Scientist: The target is the DUF7352 domain-containing protein from Bacteroidales, possibly just one domain of it.
Target sequence: MSKRIFKYPLKVEDEQIVKMPLGYQILTVQIKDNVPCIWAIVDDKEKQIIDCKIRTIGTGHYFDNHLLDYIGTYQLNQLVFHVFSNNSPF
Starting nanobody, numbered sequentially along the chain: QVQLVESGGGSVQAGGSLRLSCAASGSTSSIKTYGWFRQAPGKEREGVAALIPAEGTTYYANSVKGRFTVSLDNAKNTVYLQMNSLKPEDTALYYCAARPPRRSANDPPNVYNYWGQGTQVTVSA

Co-folded model of the target and the binder:
């Protein structure tokens, strides 16, 4: 079994899907080279790929009662964004 | 706080069916994910099936897809695992588990906070 940390670039959008192996564990979100990215631990032998829903919410915007997992907060061009997702169930 | 109590385990012949139940009580509205896990002797605990109540989304390990079905009865706060076409390799102690959403970057990801005591499933050839 081989666990690795991969980087997944994000678009600056309210909602998006990142495909990752079942069992992914999102560590954090940060800006790298002016691009928001998440880093996740994945098992590179896992064959089942699932959708990871990403929600990005700006400071001051309404936040509904969502049960998404908080990942982190990043700044881009003086704007501050808060990132939420589903972590893998396993 | 959330309490989970499993029931429905037992012994069956290969090809048989069982339905496990997991009665949840306490602060159940705060639960993001319910999961079923199993552990066979000498093996690590593994995920079997999971359900996200708010979305109705279900997930299954490859070894059980098409044979097992997880569901939730909201009125009873009870999660079920219907296990069909059982095989000897399904023999294990089965656990119900639950977790709230992650609220801090300092919290570890994918940690289930609440666990039942487990119910034994034995499948004979």
């Amino acid at each position: 079994m081989s666990k690795r940390i991969f980087k997944y670039p994000l678009k600056v959008e309210d909602e998006q899907i990142v495909k990752m192996p079942l069992g992914y564990q999102i560590l954090t979100v940060q800006i790298k080279d002016n691009v928001p990215c998440i880093w996740a631990i994945v098992d590179d032998k896992e064959k089942q790929i699932i959708d990871c829903k990403i929600r990005t919410i700006g400071t001051g915007h309404y936040f509904d009662n969502h049960l998404l997992d908080y990942i982190g907060t990043y700044q881009l061009n003086q704007l501050v964004f808060h990132v939420f997702s589903n972590n893998s169930p396993f | 706080q959330v309490q989970l109590v499993e029931s429905g385990g037992g012994s069956v012949q290969a090809g048989g069916s069982l339905r496990l139940s997991c009665a949840a009580s306490g602060s159940t509205s705060s639960i993001k994910t319910y999961g079923w896990f199993r552990q066979a002797p000498g093996k690590e605990r593994e995920g079997v099936a999971a359900l996200i109540p708010a979305e109705g989304t279900t997930y299954y390990a490859n070894s059980v897809k098409g044979r097992f079905t997880v569901s939730l009865d909201n009125a009873k706060n009870t999660v079920y695992l219907q296990m069909n076409s059982l095989k000897p390799e399904d023999t294990a102690l089965y656990y119900c588990a639950a977790r709230p959403p992650r609220r801090s970057a300092n919290d570890p990801p994918n940690v289930y906070n609440y666990w039942g005591q487990g119910t034994q499933v034995t499948v004979s050839a």
Any effect on binding we discuss is a computed prediction, as are the structures; nothing here has been measured. The first design is Y112I, in CDR3. Y112's side chain hydrogen-bonds to the target's backbone at P89 and packs against that proline. What verdict would you give Y112I for binding the target?

Colleague: Unfavourable; predicted binding goes down. I112 has no lasting contact with the target. Nearby, the binder's T33 now packs on P89 and K65 bonds to Q48, but R103 loses its bond to the backbone of L68. The likely reason is that isoleucine has no hydroxyl, so it cannot replace tyrosine's hydrogen bond. The running best is still the starting design.

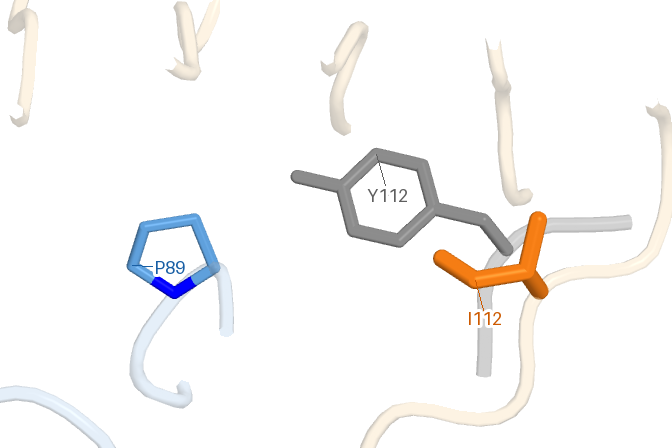
Close-up of Y112I, with the old side chain in gray, the new one in orange and the target's P89 in blue. Dashes in these pictures mark polar contacts in a single prediction; the description keeps to bonds found in a majority of the models.

Scientist: Next is Y59K + R99S + N110Q + Y112Q. Y59, in CDR2, packs on the target's I50 and P89. The other three are in CDR3: R99 forms a salt bridge with D69, N110 bonds to the backbone of Y24 and S88 while packing on Q25 and N87, and Y112 holds P89 as before. True or false: this set would boost the binder's affinity for the target.

Colleague: False; predicted affinity goes down, and by a lot. The model doesn't settle on a reliable arrangement, so no new contacts can be read. Four mutations came together, so none can be singled out. One plausible contributor is R99S, since serine has no charge to pair with D69. The starting design stays in place.

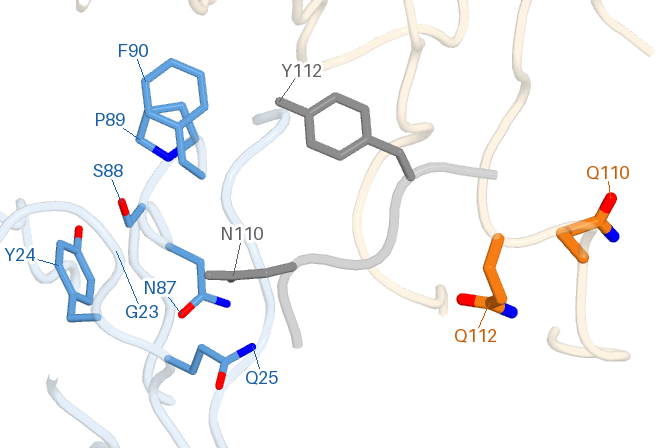
Close-up of Y112Q and N110Q, the variant laid onto the earlier design's pose, with target residues Y24, Q25, N87, S88 and P89 among those drawn.

Scientist: Now S30D + R99K + A105P. S30, in CDR1, has no steady contact. R99 pairs with D69, and A105, in CDR3, only grazes Y70 and I71. Is this combination expected to increase the affinity of the binder for the target?

Colleague: No; a decrease is expected. K99 bonds to the backbone of S88 instead of pairing with D69. P105 does pack on Y70, and D30 just brushes L67. Elsewhere, K32 trades its bonds to N86's side chain and L67's backbone for one to N86's backbone, and E55 lets go of N86. Lysine keeps the positive charge but differs in size and shape from arginine, which may be why the D69 pairing is lost. The three mutations can't be separated, and none is kept.

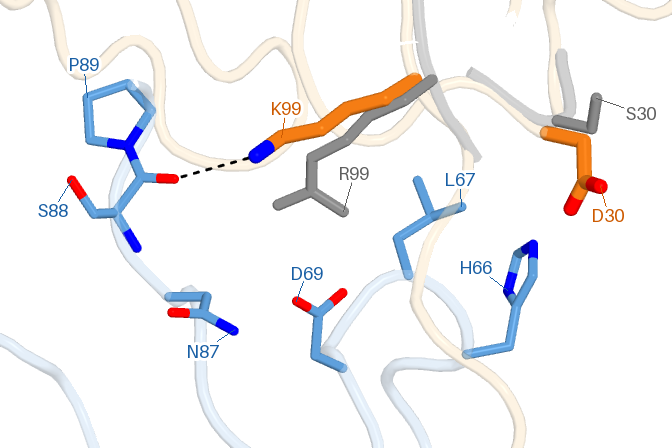
Close-up of R99K and S30D, with target residues L67, D69, N86's neighbours N87 and S88, and P89 among those drawn.

Scientist: The next design keeps two of those mutations and changes the third: Y34L + R99K + A105P. Y34, in CDR1, has no steady contact with the target; R99 and A105 start as before. Verdict on Y34L + R99K + A105P?

Colleague: Detrimental, by prediction. K99 again bonds to S88's backbone rather than pairing with D69, and P105 again packs on Y70. L34 touches nothing steadily, and K32 loses its bond to N86. R99K and A105P have now appeared together in two weaker designs, so the pair is suspect, though neither has been tested alone. The likeliest cost is again the lost charge pairing at D69. The starting design remains the running best.

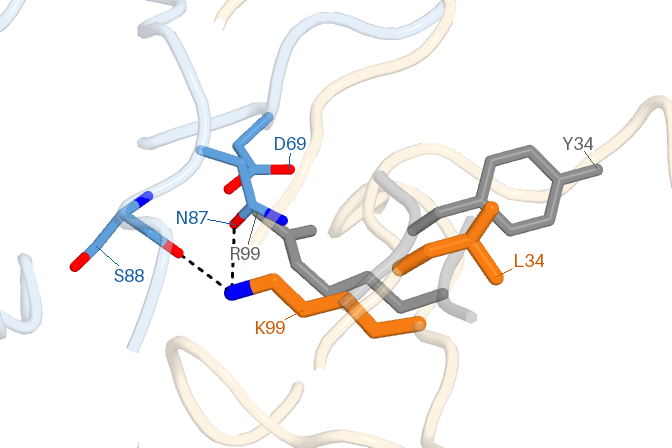
Close-up of R99K and Y34L, with the target's D69, N87 and S88.

Scientist: Then K32Y + R102Q + P109G. K32, in CDR1, packs on L67 and D69 and bonds to N86 and to L67's backbone. R102, in CDR3, packs on D69, bonds to I26's backbone through its side chain, and uses its own backbone to bond with D69 and Y70. P109, also in CDR3, packs on Q25. What verdict would you give this set for binding the target?

Colleague: Unfavourable; predicted binding goes down. Y32 packs on L67 and N86 and bonds to N86's backbone, but no longer packs on D69. Q102 keeps its backbone bonds and its packing on D69 but loses I26. G109 merely grazes Q25 and N87. K32Y and R102Q both remove positive charge close to the acidic D69, a plausible cause, though the three effects can't be split. Nothing is carried forward.

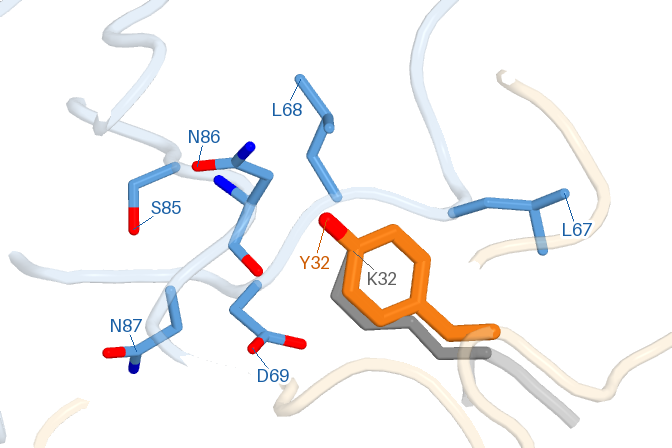
Close-up of K32Y, with target residues L67, D69, N86 and N87 among those drawn.

Scientist: Y59T is a single mutation in CDR2, where Y59 packs on I50 and P89. True or false: Y59T would boost the binder's affinity for the target.

Colleague: False; predicted affinity stays level. T59 packs on P89 and F90 and gives up I50. The framework residue N62 still bonds to Q48, now through its backbone rather than its side chain. The smaller threonine perhaps gets by because it keeps its hold on P89. With no gain, Y59 stays.

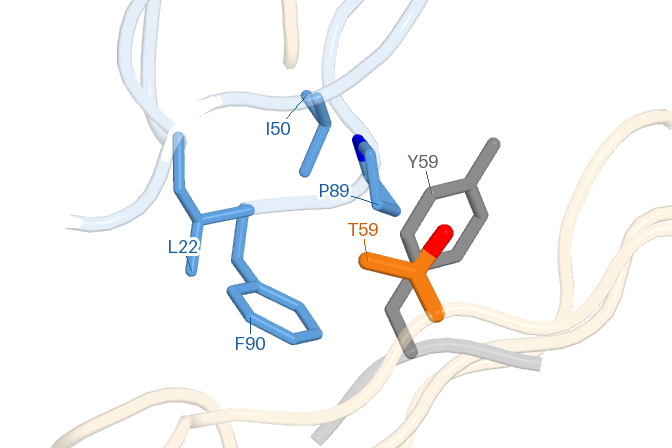
Close-up of Y59T, with the target's L22, I50, P89 and F90.

Scientist: S29R + Y59I + P109R + N110D comes next. S29, in CDR1, barely meets L67. Y59 packs on I50 and P89, P109 on Q25, and N110 bonds to the backbone of Y24 and S88 while packing on Q25 and N87. Is this set expected to increase the affinity of the binder for the target?

Colleague: No; a decrease is expected. D110 bonds to and packs on N87, but it also brings a negative charge near the target's D69. I59 keeps P89, R109 shifts to packing on L27, and R29 is as marginal as S29 was. K32 gains a salt bridge with D69 but drops its bonds at L67 and N86. Repulsion between D110 and D69 is a reasonable suspect, though not an isolated one. The running best is unchanged.

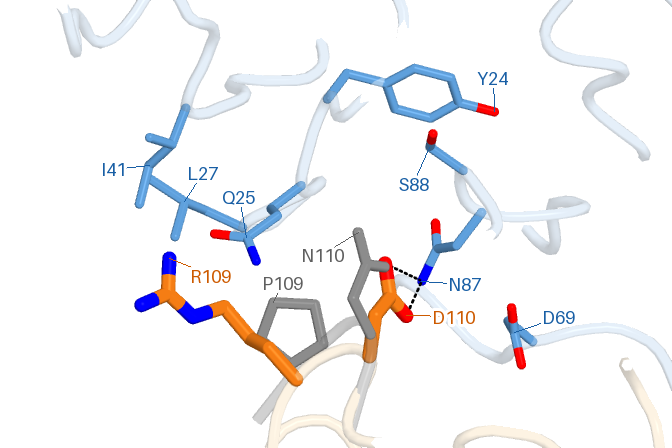
Close-up of N110D and P109R, with target residues Y24, Q25, L27, D69, N87 and S88 among those drawn.

Scientist: Now T33S + R99Y + N110S. T33, in CDR1, touches P89 only lightly; R99 pairs with D69, and N110 holds the backbone of Y24 and S88. Verdict on T33S + R99Y + N110S?

Colleague: Detrimental, and the predicted drop is large. The model gives no dependable placement, so the new contacts can't be described. Tyrosine at 99 is uncharged and can't form a salt bridge with D69, which may contribute, but the set can't be untangled. We stay with the starting design.

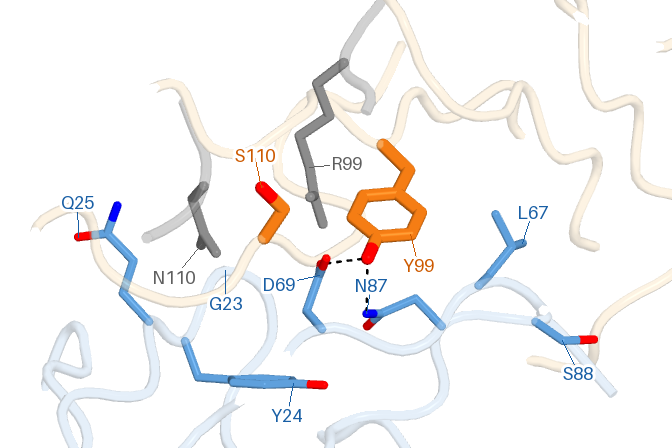
Close-up of N110S and R99Y, with target residues Y24, Q25, D69, N87 and S88 among those drawn.

Scientist: I52F + S104Y + A105S, then. I52, in CDR2, barely reaches N86. In CDR3, S104 grazes Y70, and A105 grazes Y70 and I71. What verdict would you give this set for binding the target?

Colleague: Favourable; predicted binding goes up. F52 packs on N86 and P89, while Y104 and S105 have no steady contact. K32 now bonds to N86's backbone instead of its side chain and L67's backbone, and E55 loses N86. The larger aromatic ring at 52 may help by covering more of the target, but the three mutations came together. All three are carried forward in the new running best.

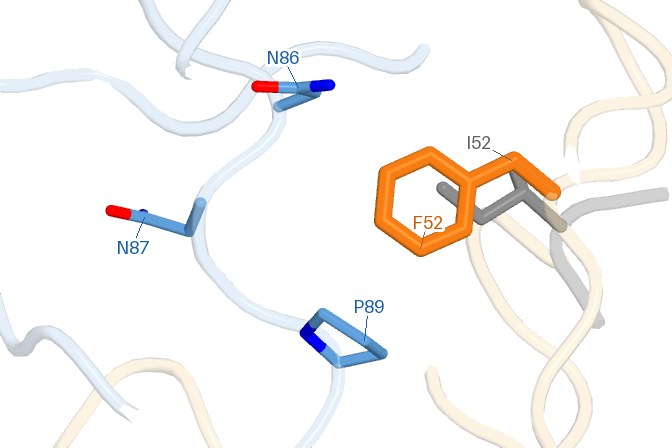
Close-up of I52F, with the target's N86, N87 and P89.

Scientist: From there, F52R + P101L + N113Q. F52 packs on N86 and P89. In CDR3, P101 packs on L67, and N113 has no steady contact. True or false: this set would boost the binder's affinity for the target.

Colleague: False; predicted affinity goes down sharply. R52 bonds to N87's backbone, and L101 still packs on L67. But K32 loses its packing on L67 and its bond to N86's backbone, and E55 loses a salt bridge with the target's K53. A positive arginine at 52 may disturb that E55–K53 pairing; the design can't prove it. The running best keeps F52, P101 and N113.

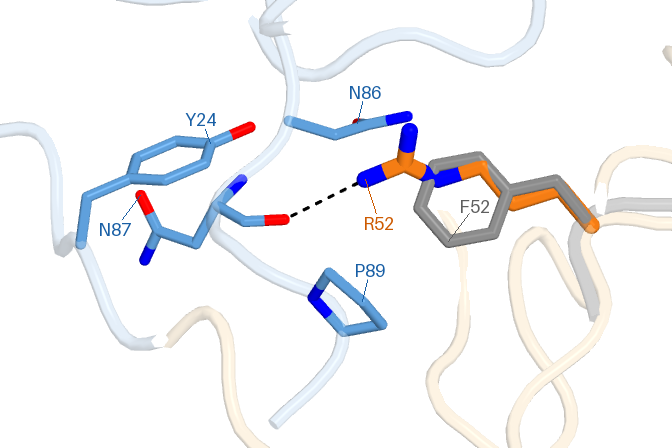
Close-up of F52R, with the target's Y24, N86, N87 and P89.

Scientist: S30D returns, now as S30D + P100R + N106G + D107G. S30 just touches L67, and P100, in CDR3, just touches D69. N106 and D107, further along CDR3, don't contact the target steadily. Is this set expected to increase the affinity of the binder for the target?

Colleague: Yes, an increase is expected. The direct contacts hardly explain it: D30 and R100 touch as lightly as their predecessors, and both glycines stay clear of the target. The one listed gain is S105 packing on Y70. R100 does add positive charge near D69, which could help, but no single mutation can take the credit. All four join the running best.

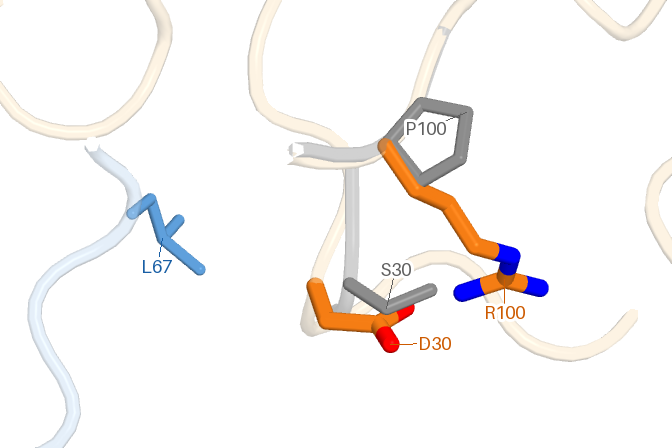
Close-up of S30D and P100R, with the target's L67.

Scientist: Next, R103H + Y104V + P109R, all in CDR3. R103 packs on F63 and bonds to the backbone of H66 and L68, Y104 grazes Y70, and P109 packs on Q25 and N87. Verdict on R103H + Y104V + P109R?

Colleague: Neutral, by prediction. H103 keeps F63 and L68 but loses H66, V104 grazes Y70 as before, and R109 bonds to the backbone of I26 and L27. N110 gains contacts at Y24 and S88, while R99 swaps its D69 salt bridge for S88's backbone. Gains and losses may simply offset each other. The running best stays as it is.

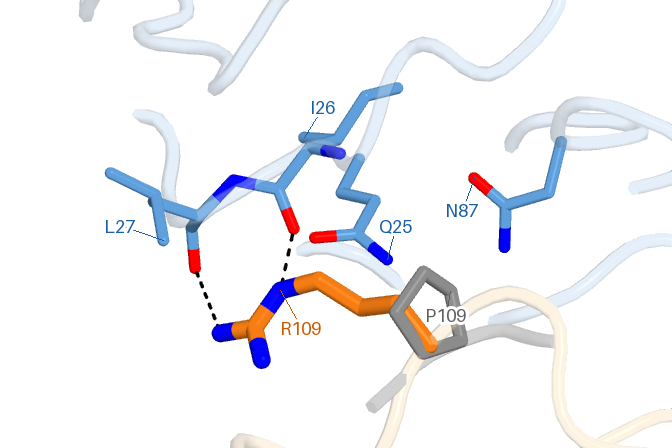
Close-up of P109R, with the target's Q25, I26, L27 and N87.

Scientist: P101D stands alone. P101 packs on L67. What verdict would you give P101D for binding the target?

Colleague: Unfavourable; predicted binding goes down by a large margin. D101 ends up near D69, and K32 loses its packing on L67 and D69 and its bond to N86's backbone. R99 does bond to S88's backbone, without rescuing the design. Two negative charges close together should repel, and here only one mutation is involved. P101 stays.

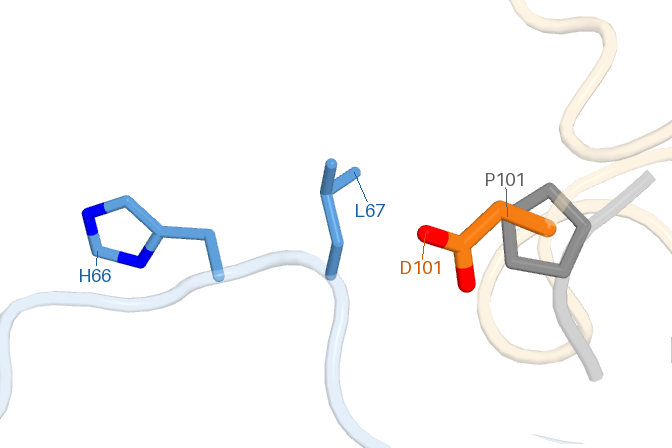
Close-up of P101D, the old binder laid onto the new pose, with the target's H66 and L67.

Scientist: Now F52H + S105P + V111P. F52 packs on N86 and P89, S105 packs on Y70, and V111, in CDR3, has no steady contact. True or false: this set would boost the binder's affinity for the target.

Colleague: False; predicted affinity goes down. H52 only skims N86 and N87, while P105 still packs on Y70. K32 loses its salt bridge with D69 and its contacts at N86, regaining only L67's backbone. Proline stiffens a backbone, so two new ones in CDR3 may disturb the loop, though the contacts don't settle it. None of the three is kept.

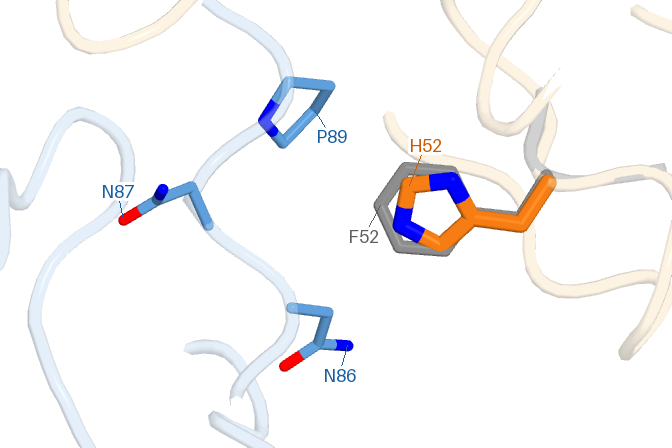
Close-up of F52H, with the target's N86, N87 and P89.

Scientist: S29D + Y104G + S105P + G107D is next. S29 and G107 have no steady contact, Y104 grazes Y70, and S105 packs on Y70. Is this set expected to increase the affinity of the binder for the target?

Colleague: No; a large decrease is expected. P105 and G104 both touch Y70 only faintly, D29 grazes L67, and D107 reaches nothing. R99 gives up its salt bridge with D69 for S88's backbone and P89, and N62 loses its bond to E46. Glycine at 104 may make the loop too flexible, but with four mutations that is only a guess. The running best holds.

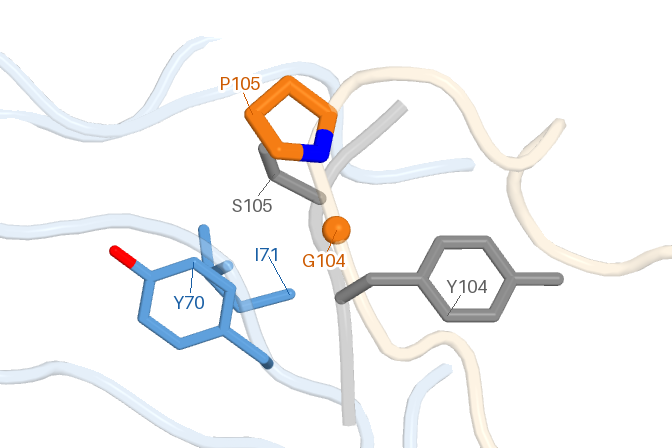
Close-up of S105P and Y104G, with the target's Y70 and I71.

Scientist: Then Y59K + R103Q + Y112A. Y59 packs on I50 and P89, R103 packs on F63 and bonds to the backbone of H66 and L68, and Y112 bonds to P89's backbone. Verdict on Y59K + R103Q + Y112A?

Colleague: Detrimental, with a large predicted loss. The model again finds no trustworthy arrangement, so there are no new contacts to report. Alanine's side chain can't form the hydrogen bond Y112 makes, a likely part of the problem, but the shares can't be assigned. All three original residues stay.

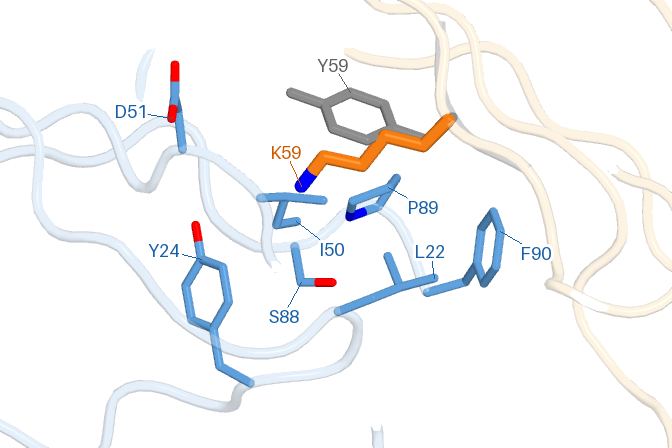
Close-up of Y59K, the variant laid onto the earlier design's pose, with target residues I50, D51, S88, P89 and F90 among those drawn.

Scientist: F52E changes one residue, the phenylalanine packing on N86 and P89. What verdict would you give F52E for binding the target?

Colleague: Favourable; predicted binding goes up. Yet E52 only skims N86 and N87, and K32 loses its salt bridge with D69. The visible gain is N110's bond to S88's backbone. So packing at 52 isn't essential. A negative charge may suit the area around the target's K53, which E55 pairs with, but no contact between E52 and K53 is seen. F52E joins the running best.

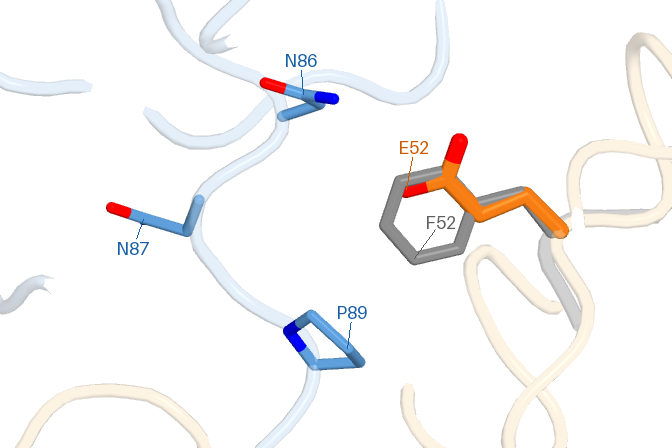
Close-up of F52E, with the target's N86, N87 and P89.

Scientist: And Y59M + P101H + S105Y? Y59 packs on I50 and P89 and now bonds to N86; P101 packs on L67, and S105 on Y70. True or false: this set would boost the binder's affinity for the target.

Colleague: False; predicted affinity goes down steeply. All three new residues keep their predecessors' packing, but M59 loses the bond to N86, and the whole binder shifts on the target. K32 regains a salt bridge with D69 while losing its contacts at N86. Methionine has no hydroxyl to replace tyrosine's bond, which may matter, though the mutations weren't separated. The running best is unchanged.

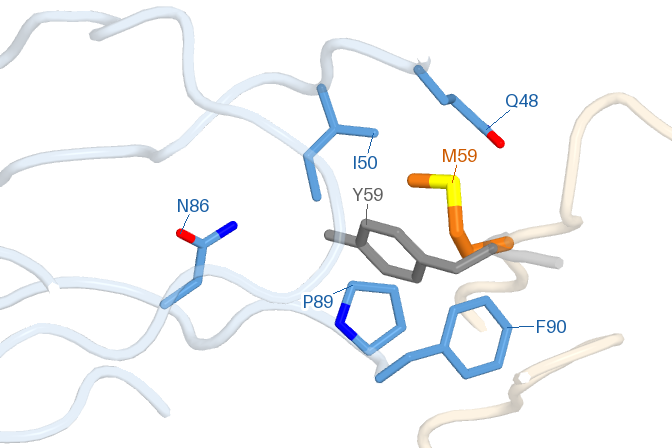
Close-up of Y59M, with the target's Q48, I50, N86, P89 and F90.

Scientist: So which design ends up on top?

Colleague: The one that took in F52E. Relative to the start it carries S30D, I52E, P100R, S104Y, A105S, N106G and D107G, and its predicted binding is far better than the starting design's.
Final binder sequence: QVQLVESGGGSVQAGGSLRLSCAASGSTSDIKTYGWFRQAPGKEREGVAALEPAEGTTYYANSVKGRFTVSLDNAKNTVYLQMNSLKPEDTALYYCAARRPRRYSGGPPNVYNYWGQGTQVTVSA

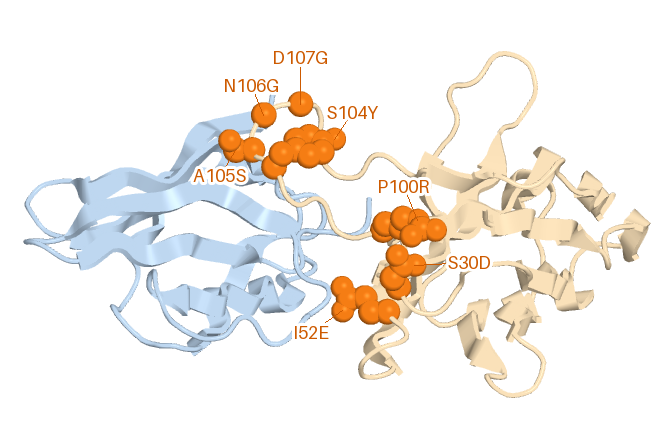
The whole final complex, with the target in pale blue, the binder in pale orange and the side chains that differ from the start as orange spheres.

Scientist: What does this target want from a binder?

Colleague: The predictions favor positive charge facing D69. Keep arginine at 99: serine, lysine and tyrosine all appeared only in weaker designs, though never alone. K32 and R102 also work around D69, and replacing them together, along with P109, was unfavourable. Avoid acids here; P101D is the clearest warning, and N110D fits the pattern.

Keep Y112 for its bond to P89's backbone. Y112I alone was worse, and glutamine and alanine sat in failing sets. Keep P101 against L67 too: leucine and histidine still packed there, yet both belonged to much weaker designs. N110, which reaches S88's backbone, has no successful replacement so far.

Near I50 and P89, position 59 wants a side chain that can pack. Tyrosine is the safe choice and threonine held level, while lysine featured in two failures. At 52, glutamate is favored over phenylalanine, and arginine and histidine came with losses. E55 supplies an acid for K53, and N62 a polar side chain for E46 and Q48.

At 103, arginine serves F63 and the backbone of H66 and L68; histidine was tolerated in a neutral set. At 105, small serine is favored, while proline appeared only in losing sets. The gains from S30D, P100R and the two glycines remain a package, with no one mutation proven. Whether any of these designs truly binds is still unknown.